The target is the bacterial small ribosomal subunit protein bS20.

Target sequence: MANHKSALKRARQNEVRRIRNKASKTRIKSILKDIQTAVDEKSSETATEQLNIAKSAIDRAAKKGVIHKRYASRKISRLSKLVNRIAA

Starting nanobody, numbered sequentially along the chain: QVQLQESGGGLVQAGGSLRLSCTASGRTSPIFTMGWFRQAPGKEREFVATVRLRDGSTDYADSVKGRFTISRDNAKNTVYLQMNSLKPEDTAVYYCAASFRLSARDPEDVPYWGQGTQVTVSS

In silico complex, binder last:
Amino acid sequence: MANHKSALKRARQNEVRRIRNKASKTRIKSILKDIQTAVDEKSSETATEQLNIAKSAIDRAAKKGVIHKRYASRKISRLSKLVNRIAA
Amino acid sequence: QVQLQESGGGLVQAGGSLRLSCTASGRTSPIFTMGWFRQAPGKEREFVATVRLRDGSTDYADSVKGRFTISRDNAKNTVYLQMNSLKPEDTAVYYCAASFRLSARDPEDVPYWGQGTQVTVSS
Repeated sequence: MANHKSALKRARQNEVRRIRNKASKTRIKSILKDIQTAVDEKSSETATEQLNIAKSAIDRAAKKGVIHKRYASRKISRLSKLVNRIAA
Repeated sequence: QVQLQESGGGLVQAGGSLRLSCTASGRTSPIFTMGWFRQAPGKEREFVATVRLRDGSTDYADSVKGRFTISRDNAKNTVYLQMNSLKPEDTAVYYCAASFRLSARDPEDVPYWGQGTQVTVSS
């Protein structure tokens, strides 16, 4: 059983990680909303730029372990397909 | 690269008005949003207002709604912040911001900043 100091240190570290993960996911959700807005307006240039920003944020989140790498890869693929549909 | 030049700051008594200007130069594509953040002494830089350059849509911090108006002049690559009913709490350095995002409330989403212009509101 961990002593009192070790348990408190672990609890603080877990809380810092939880806050950081939530902030990363919230930012990703915001960028996805920008993509959807651009898609709804049928603005291919805008959608492509927001997609590039999303790819960077999703890849960074995967590198930090916020989201699983396989999920990140699939999400980027789905978003790319969505954006590509309005380019035609 | 994009350069942003602010002007219009100064000293004003509470209840007064100021108009800030920010002109963008250099390579501006794909900047989709321009606006203003501010930083009071000892505080973090905070969102004030943005305007989408394409359609003129605006976004305001709750603390300035109804008092501040952001607008754009695309022919001059300029955005303006009309600040009315100024309060001592509005005292800060105001920074022009330009972003690739459609929504840019977070400083992390702002790749380009102006040098800042001081606004001081005395009581």

All structures and effects on binding described here come from computation and have not been tested by experiment.

## Round 1: P30W

P30W is predicted to impair binding severely. In the starting design, which serves as the reference, Pro30 of the binder's CDR1 loop rests against target Glu49. With tryptophan there, no reliable binding pose emerges. A large indole may not fit where the compact proline sat, and the loop also loses proline's backbone restraint.

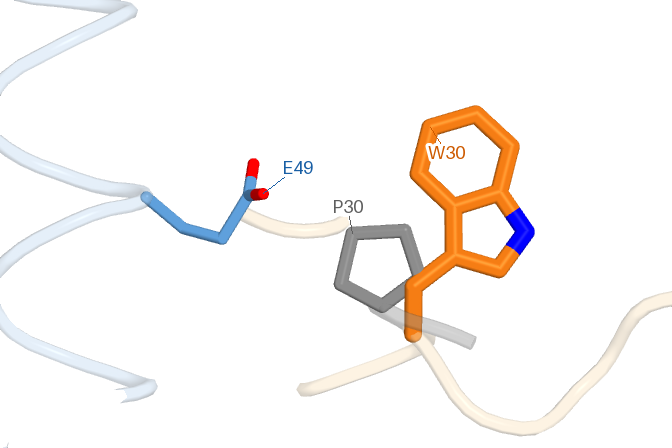
P30W overlaid on the reference pose near target Glu49, with the old side chain in gray, the new one in orange and target residues in blue. Each close-up shows one of several predicted models, with close polar atoms joined by dashes; some don't hold up in repeat predictions, and the text doesn't count them.

## Round 2: S29L+R54D

For S29L+R54D, the predicted effect is negative. In the reference, binder Ser29 grazes target Glu45, while Arg54 in CDR2 hydrogen-bonds to target Ser43. The variant cannot be placed with confidence. Aspartate would bring negative charge toward target Glu41, and leucine offers Glu45 no polar partner, so either change could be responsible.

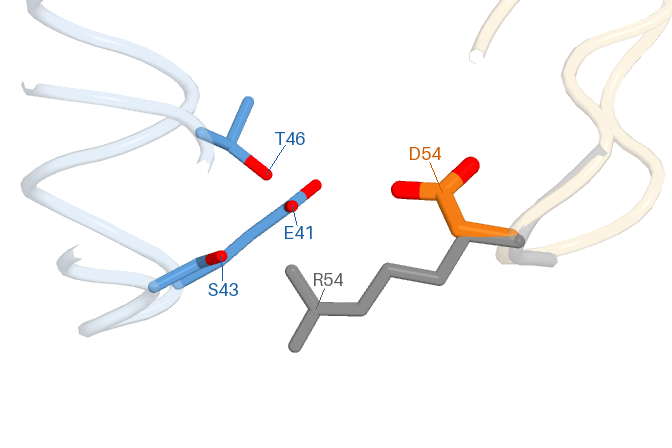
R54D overlaid on the reference pose, with target Glu41, Ser43 and Thr46.

## Round 3: S103N+D109S

S103N+D109S is predicted to weaken binding greatly. Both positions lie in CDR3, where the backbone of Ser103 hydrogen-bonds to target Asp34 and Asp109 forms a salt bridge with target Arg27. The variant's pose is uncertain. Removing the charge opposite Arg27 is a plausible cost, but its effect cannot be separated from that of the larger residue at 103.

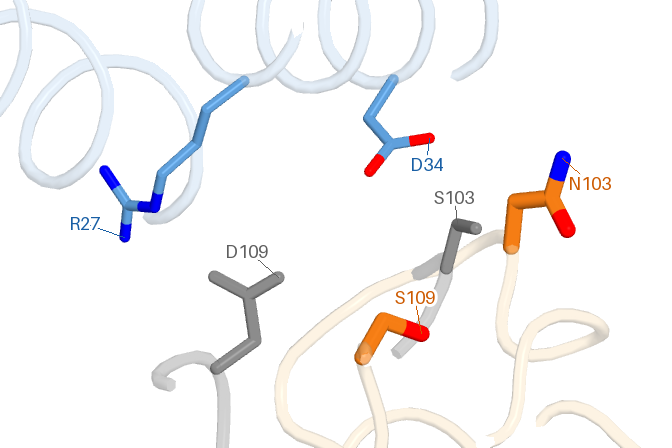
S103N+D109S, with target Arg27 and Asp34.

## Round 4: P111N

P111N is predicted to be helpful. Neither proline nor asparagine at this CDR3 position keeps a stable contact with the target, so contacts do not explain the gain. Releasing the proline may let the loop settle more favorably. This design becomes the reference.

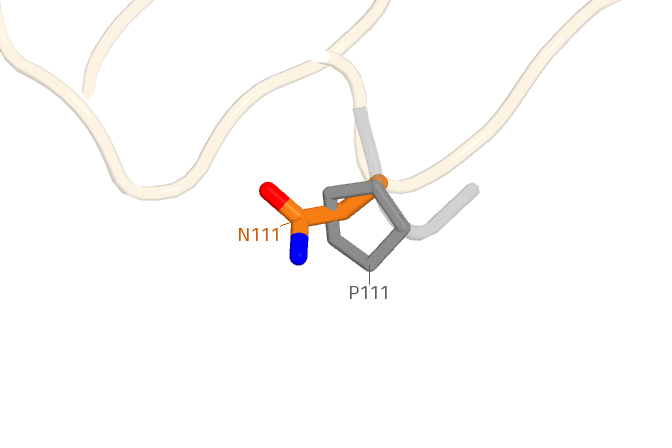
P111N, with no target residue near enough to be drawn.

## Round 5: L102Y

L102Y is predicted to diminish binding sharply. Leu102 of CDR3 lies against target Asp34, Thr37, Thr46 and Gln50, and its backbone hydrogen-bonds to Asp34 and Gln50. The tyrosine variant finds no dependable pose. In this reference, the surroundings may leave too little room for a long, rigid ring.

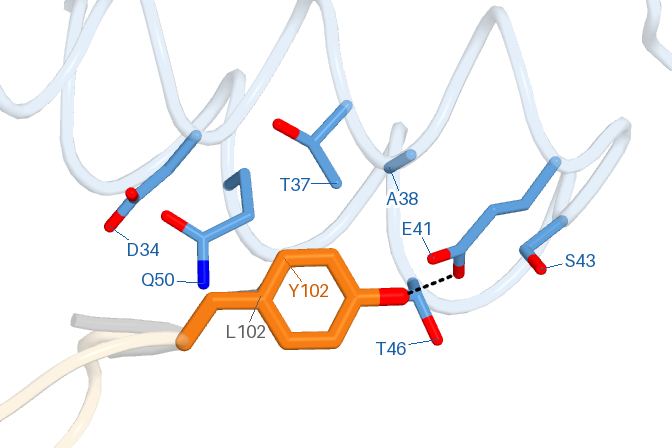
L102Y, with target Asp34, Thr37, Ala38, Thr46 and Gln50 among the residues drawn.

## Round 6: S103P

The predicted effect of S103P is strongly negative. Binder Ser103 reaches target Asp34 through a backbone hydrogen bond, and the variant has no well-defined pose. Proline lacks an amide hydrogen to donate and restricts the backbone. Since the design carrying asparagine here also fared badly, this stretch of CDR3 may need a small, adaptable residue.

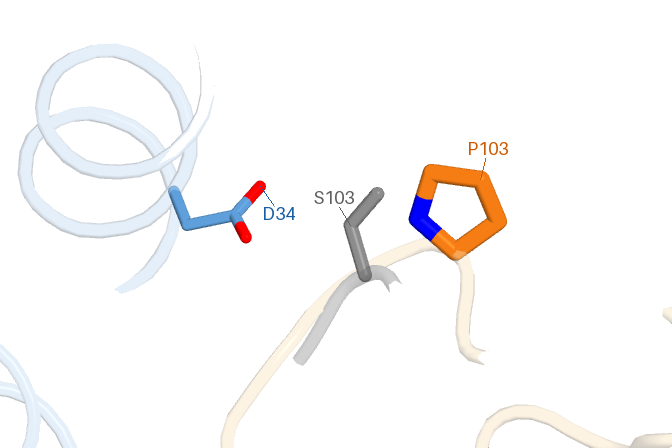
S103P, with target Asp34.

## Round 7: R101E

R101E is predicted to be very harmful. Arg101 in CDR3 forms a salt bridge with target Asp34, hydrogen-bonds to the side chain and backbone of Ser30, and lies against Ile31 and Ile53. It thus suits a site that is both acidic and hydrophobic, despite the like charge of target Arg27 nearby. Glutamate yields no credible pose, probably because it is shorter and repels Asp34.

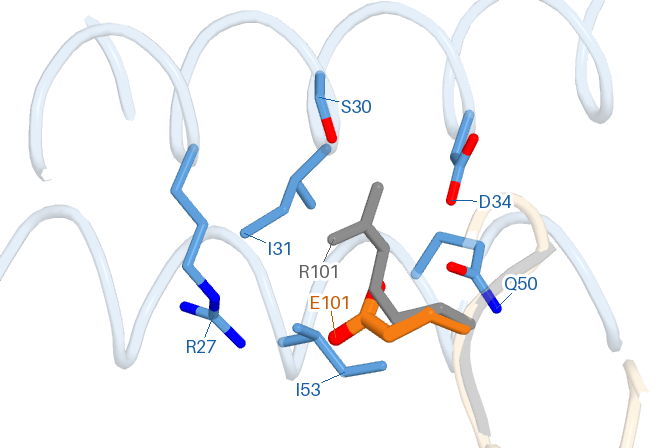
R101E overlaid on the reference pose, with target Arg27, Ser30, Ile31, Asp34, Gln50 and Ile53.

## Round 8: F32A+T33S

F32A+T33S is predicted to boost binding. In CDR1, Phe32 leans on target Thr46 and Glu49, whereas Thr33 has no lasting contact. Neither smaller replacement engages the target steadily, but the interface shifts. Binder Arg54 gives up a hydrogen bond to Thr46 and settles against Glu41 with a salt bridge, and Asp109 fits more closely against target Arg27. Binder Leu102 leaves Thr46, and Ser103 loses its backbone bond to Asp34.

Trimming CDR1 may allow better charge pairing elsewhere, though neither change can be credited alone. Both join P111N in the new reference.

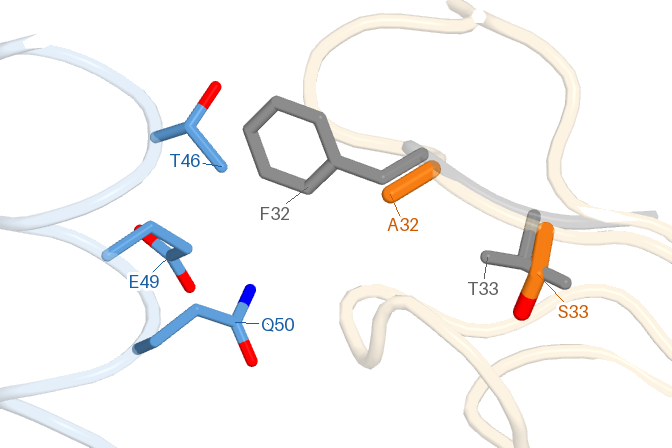
F32A+T33S, with target Thr46, Glu49 and Gln50.

## Round 9: R101K

Although chemically conservative, R101K is predicted to weaken binding markedly. Lysine keeps the salt bridge with target Asp34, a hydrogen bond to Ser30 and the packing with Ile31 and Ile53, but misses the backbone of Ser30. Elsewhere, binder Arg54 separates from Glu41 and Glu108 loses a salt bridge with target Arg60. Renewed contacts from binder Leu102 and Ser103 do not compensate. Positive charge alone appears insufficient, and arginine's broad guanidinium group may help set the whole pose.

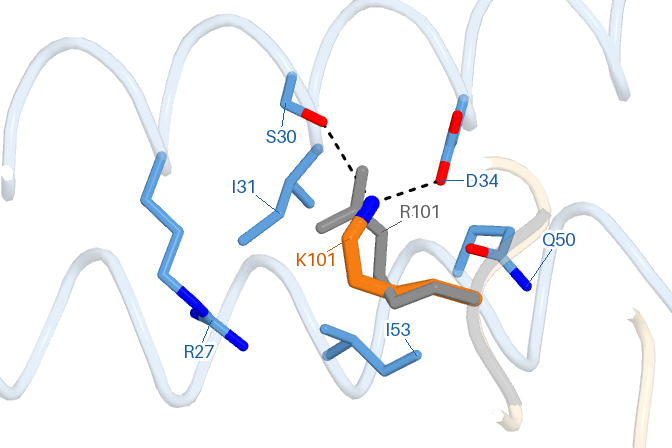
R101K, with target Arg27, Ser30, Ile31, Asp34, Gln50 and Ile53.

## Round 10: R101T

R101T is predicted to impair binding heavily. No trustworthy pose remains once threonine replaces the arginine that links target Ser30, Ile31, Asp34 and Ile53. Short and neutral, it probably cannot span these residues. Together with glutamate and lysine, it suggests that reach, charge and hydrogen-bonding geometry all matter here.

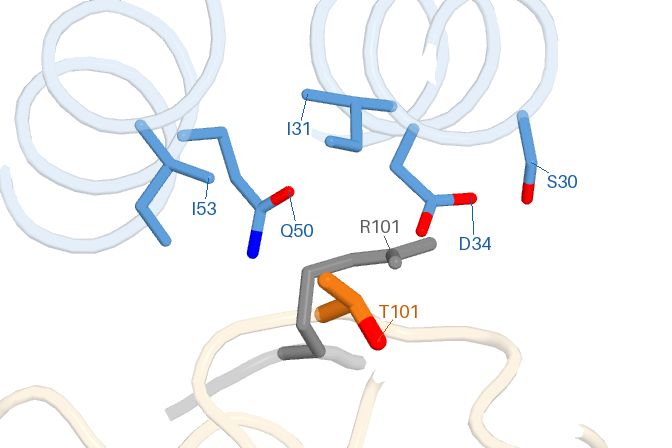
R101T, with target Ser30, Ile31, Asp34, Gln50 and Ile53.

## Round 11: D106V+D109I

D106V+D109I is predicted to be highly harmful. In the reference CDR3, Asp106 skims target Arg27 and Asp109 holds it through packing and a salt bridge. Val106 makes no persistent contact, and Ile109 only brushes the arginine. Binder Arg101 gains packing with Ser30, but Pro30 leaves Glu49 and Arg54 leaves Glu41. Hydrophobic side chains seem poor substitutes for acids beside this positive charge, although each change's share is unknown.

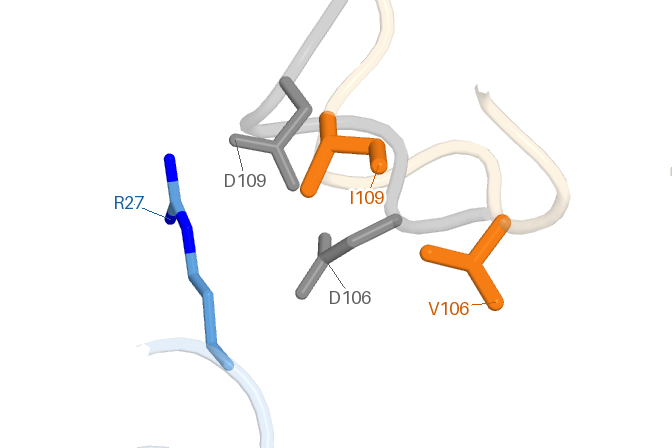
D106V+D109I, with target Arg27.

## Round 12: D55S

With D55S, the predicted effect is negative. Asp55 in CDR2 sits close to the like-charged target Glu41, and serine removes that apparent repulsion while keeping only a glancing contact. Binder Leu102 gains packing with Ala38 and Thr46, and Ser103 regains its bond to Asp34. However, Arg54 loses its hold on Glu41, and Pro30 parts from Glu49. The aspartate may help position the neighboring arginine, a role that could outweigh the repulsion.

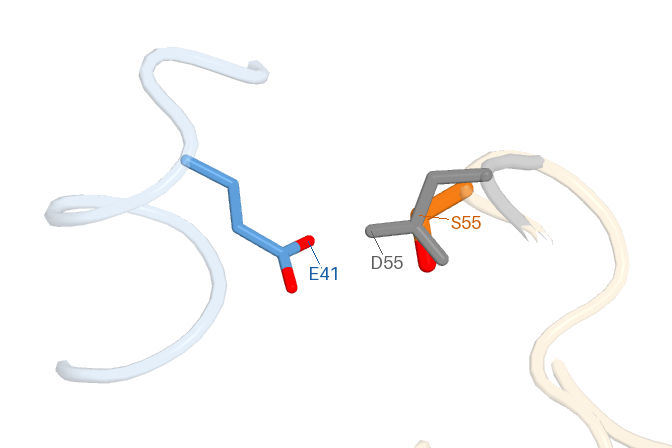
D55S, with the earlier binder overlaid on the new pose beside target Glu41.

## Round 13: D109G

D109G is predicted to diminish binding. Glycine gives up both the salt bridge and the packing that binder Asp109 makes with target Arg27. Binder Arg101 is no longer near that arginine and nestles against Ser30, but Pro30 and Arg54 lose their packing with Glu49 and Glu41, respectively. This single change supports the inference from rounds 3 and 11 that an acid belongs at 109.

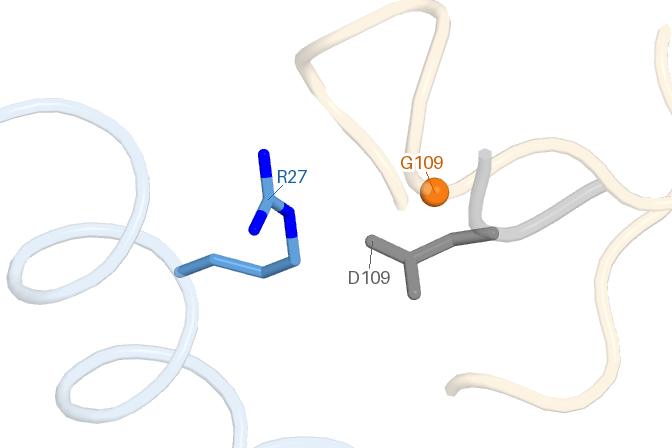
D109G, with target Arg27.

## Round 14: R52N

R52N is predicted to weaken binding substantially. Arg52 in CDR2 forms a salt bridge with target Glu41, whereas the shorter, neutral asparagine makes no stable contact. Binder Arg54 also lets go of Glu41, and Pro30 of Glu49. With neither arginine paired to Glu41, this side of the interface probably loses its anchorage.

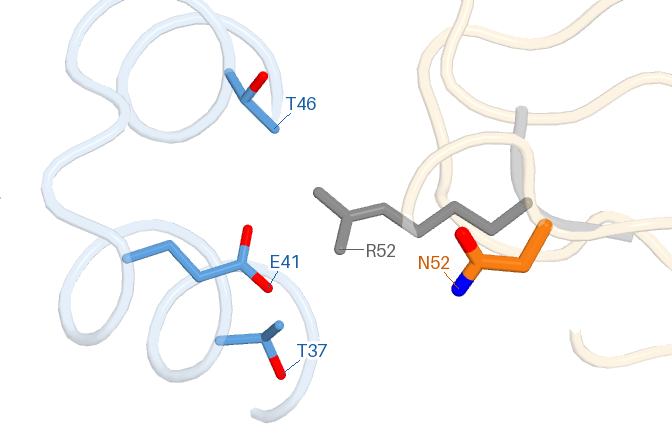
R52N, with target Thr37, Glu41 and Thr46.

## Round 15: L102Y

L102Y, now made on the reference carrying F32A+T33S, is predicted to strengthen binding. Like leucine, the binder's tyrosine contacts target Asp34 and Thr37 and keeps the backbone hydrogen bond to Asp34, but it lies against Ala38 instead of Gln50. CDR1 becomes more engaged: binder Arg27 forms a salt bridge with Glu49, Ser29 hydrogen-bonds to Glu45, and Pro30 rests on Glu45. Binder Asp55 moves away from Glu41, while the salt bridges from Arg52 to Glu41 and from Glu108 to target Arg60 are lost.

The same change had a strongly negative predicted effect in round 5, and only F32A+T33S distinguishes the two backgrounds. The smaller CDR1 residues may make room for the ring or permit a pose that suits it. This design becomes the reference.

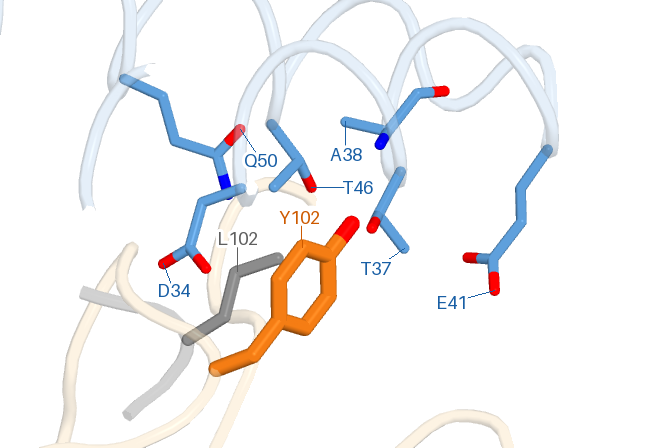
L102Y, with target Asp34, Thr37, Ala38, Glu41, Thr46 and Gln50.

## Round 16: P30R+Y102Q

P30R+Y102Q is predicted to impair binding considerably. Binder Arg30 makes a salt bridge with target Glu49, but gives up proline's packing with Glu45 and Glu49 and its backbone hydrogen bond to Thr46. Gln102 hydrogen-bonds to the backbone of Asp34 and lies toward Thr46 and Gln50, abandoning tyrosine's surface on Asp34, Thr37 and Ala38.

Binder Arg52 regains Glu41, but Arg54 loses a bond to that residue's backbone, and binder Arg27 and Ser29 release Glu49 and Glu45. The new polar contacts apparently cannot replace the close fit of the two rings, though the changes cannot be judged separately.

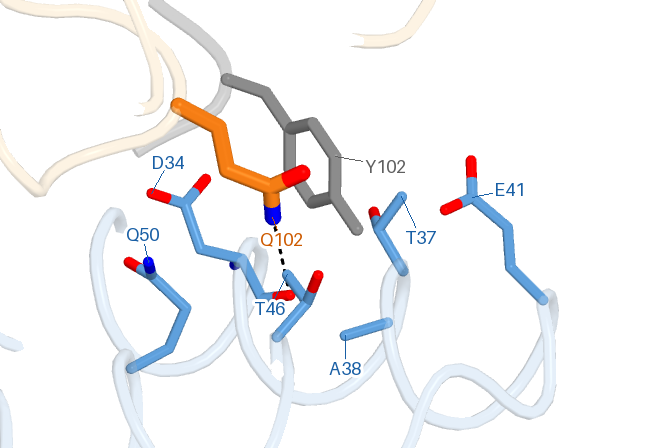
Y102Q, with target Asp34, Thr37, Ala38, Glu41, Thr46 and Gln50.

## Round 17: R101Y+Y102K

For R101Y+Y102K, the predicted effect is strongly negative. The binder's Arg101 and Tyr102 both engage target Asp34 in the reference, and the variant has no convincing pose. It still offers a positive charge and an aromatic ring, but in reverse order, which presumably keeps each from reaching its partners. Either change could account for the loss.

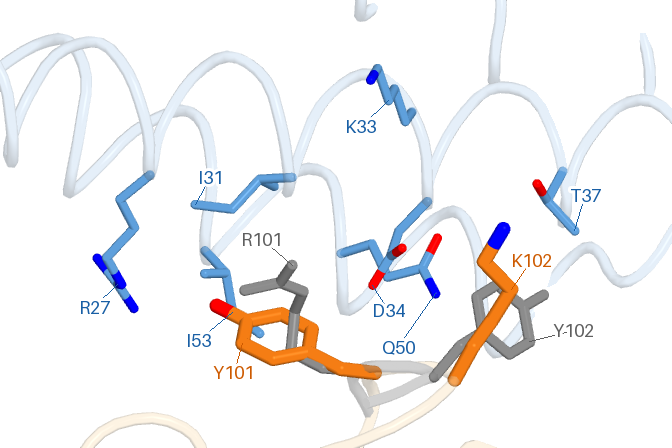
R101Y+Y102K overlaid on the reference pose, with target Arg27, Ile31, Asp34, Thr37 and Ile53 among the residues drawn.

## What the predictions favor

The best design is that of round 15, carrying F32A+T33S+L102Y+P111N. It has a confidently modeled interface and is predicted to bind far better than the starting nanobody.

Final sequence: QVQLQESGGGLVQAGGSLRLSCTASGRTSPIASMGWFRQAPGKEREFVATVRLRDGSTDYADSVKGRFTISRDNAKNTVYLQMNSLKPEDTAVYYCAASFRYSARDPEDVNYWGQGTQVTVSS

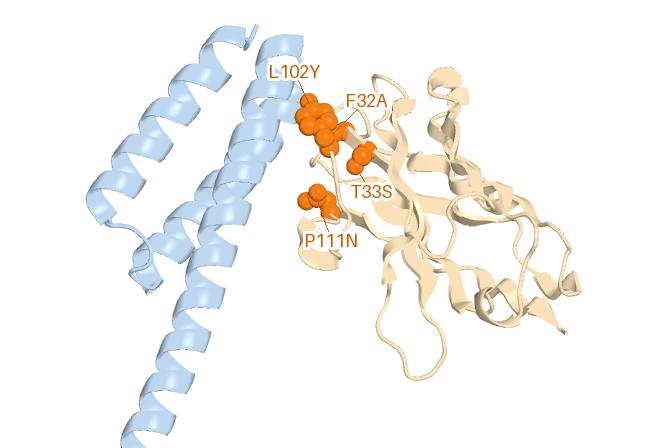
The final complex, with the target in pale blue, the binder in pale orange and side chains that differ from the start as orange spheres.

The predictions favor a CDR3 fitted closely to the target's helical surface. Binder position 101 calls for arginine, which joins Ser30 and Asp34 while covering Ile31 and Ile53. Beside it, Phe100 lies against target Glu49 and Ile53 and bonds to Gln50 through its backbone. Tyrosine at 102 covers Asp34, Thr37 and Ala38, but is favored only alongside the smaller Ala32 and Ser33. Asparagine is preferred to proline at 111, even without a steady target contact.

Around this core, the favored charges complement the target's. Binder Glu108 and Asp109 pair with target Arg27, and binder Arg54 holds Glu41 and Ser43. In CDR1, binder Arg27 pairs with Glu49, while Ser29 and the compact Pro30 meet the surface around Glu45.

The predictions argue against replacing binder Arg101, even with lysine, and against bulk at 30, proline at 103 or loss of the acid at 109. They also favor keeping Arg52 and Asp55, although those were varied only before Tyr102 shifted the contacts. An apparent repulsion is not always worth removing, and a change that is disfavored in one background may be favored in another.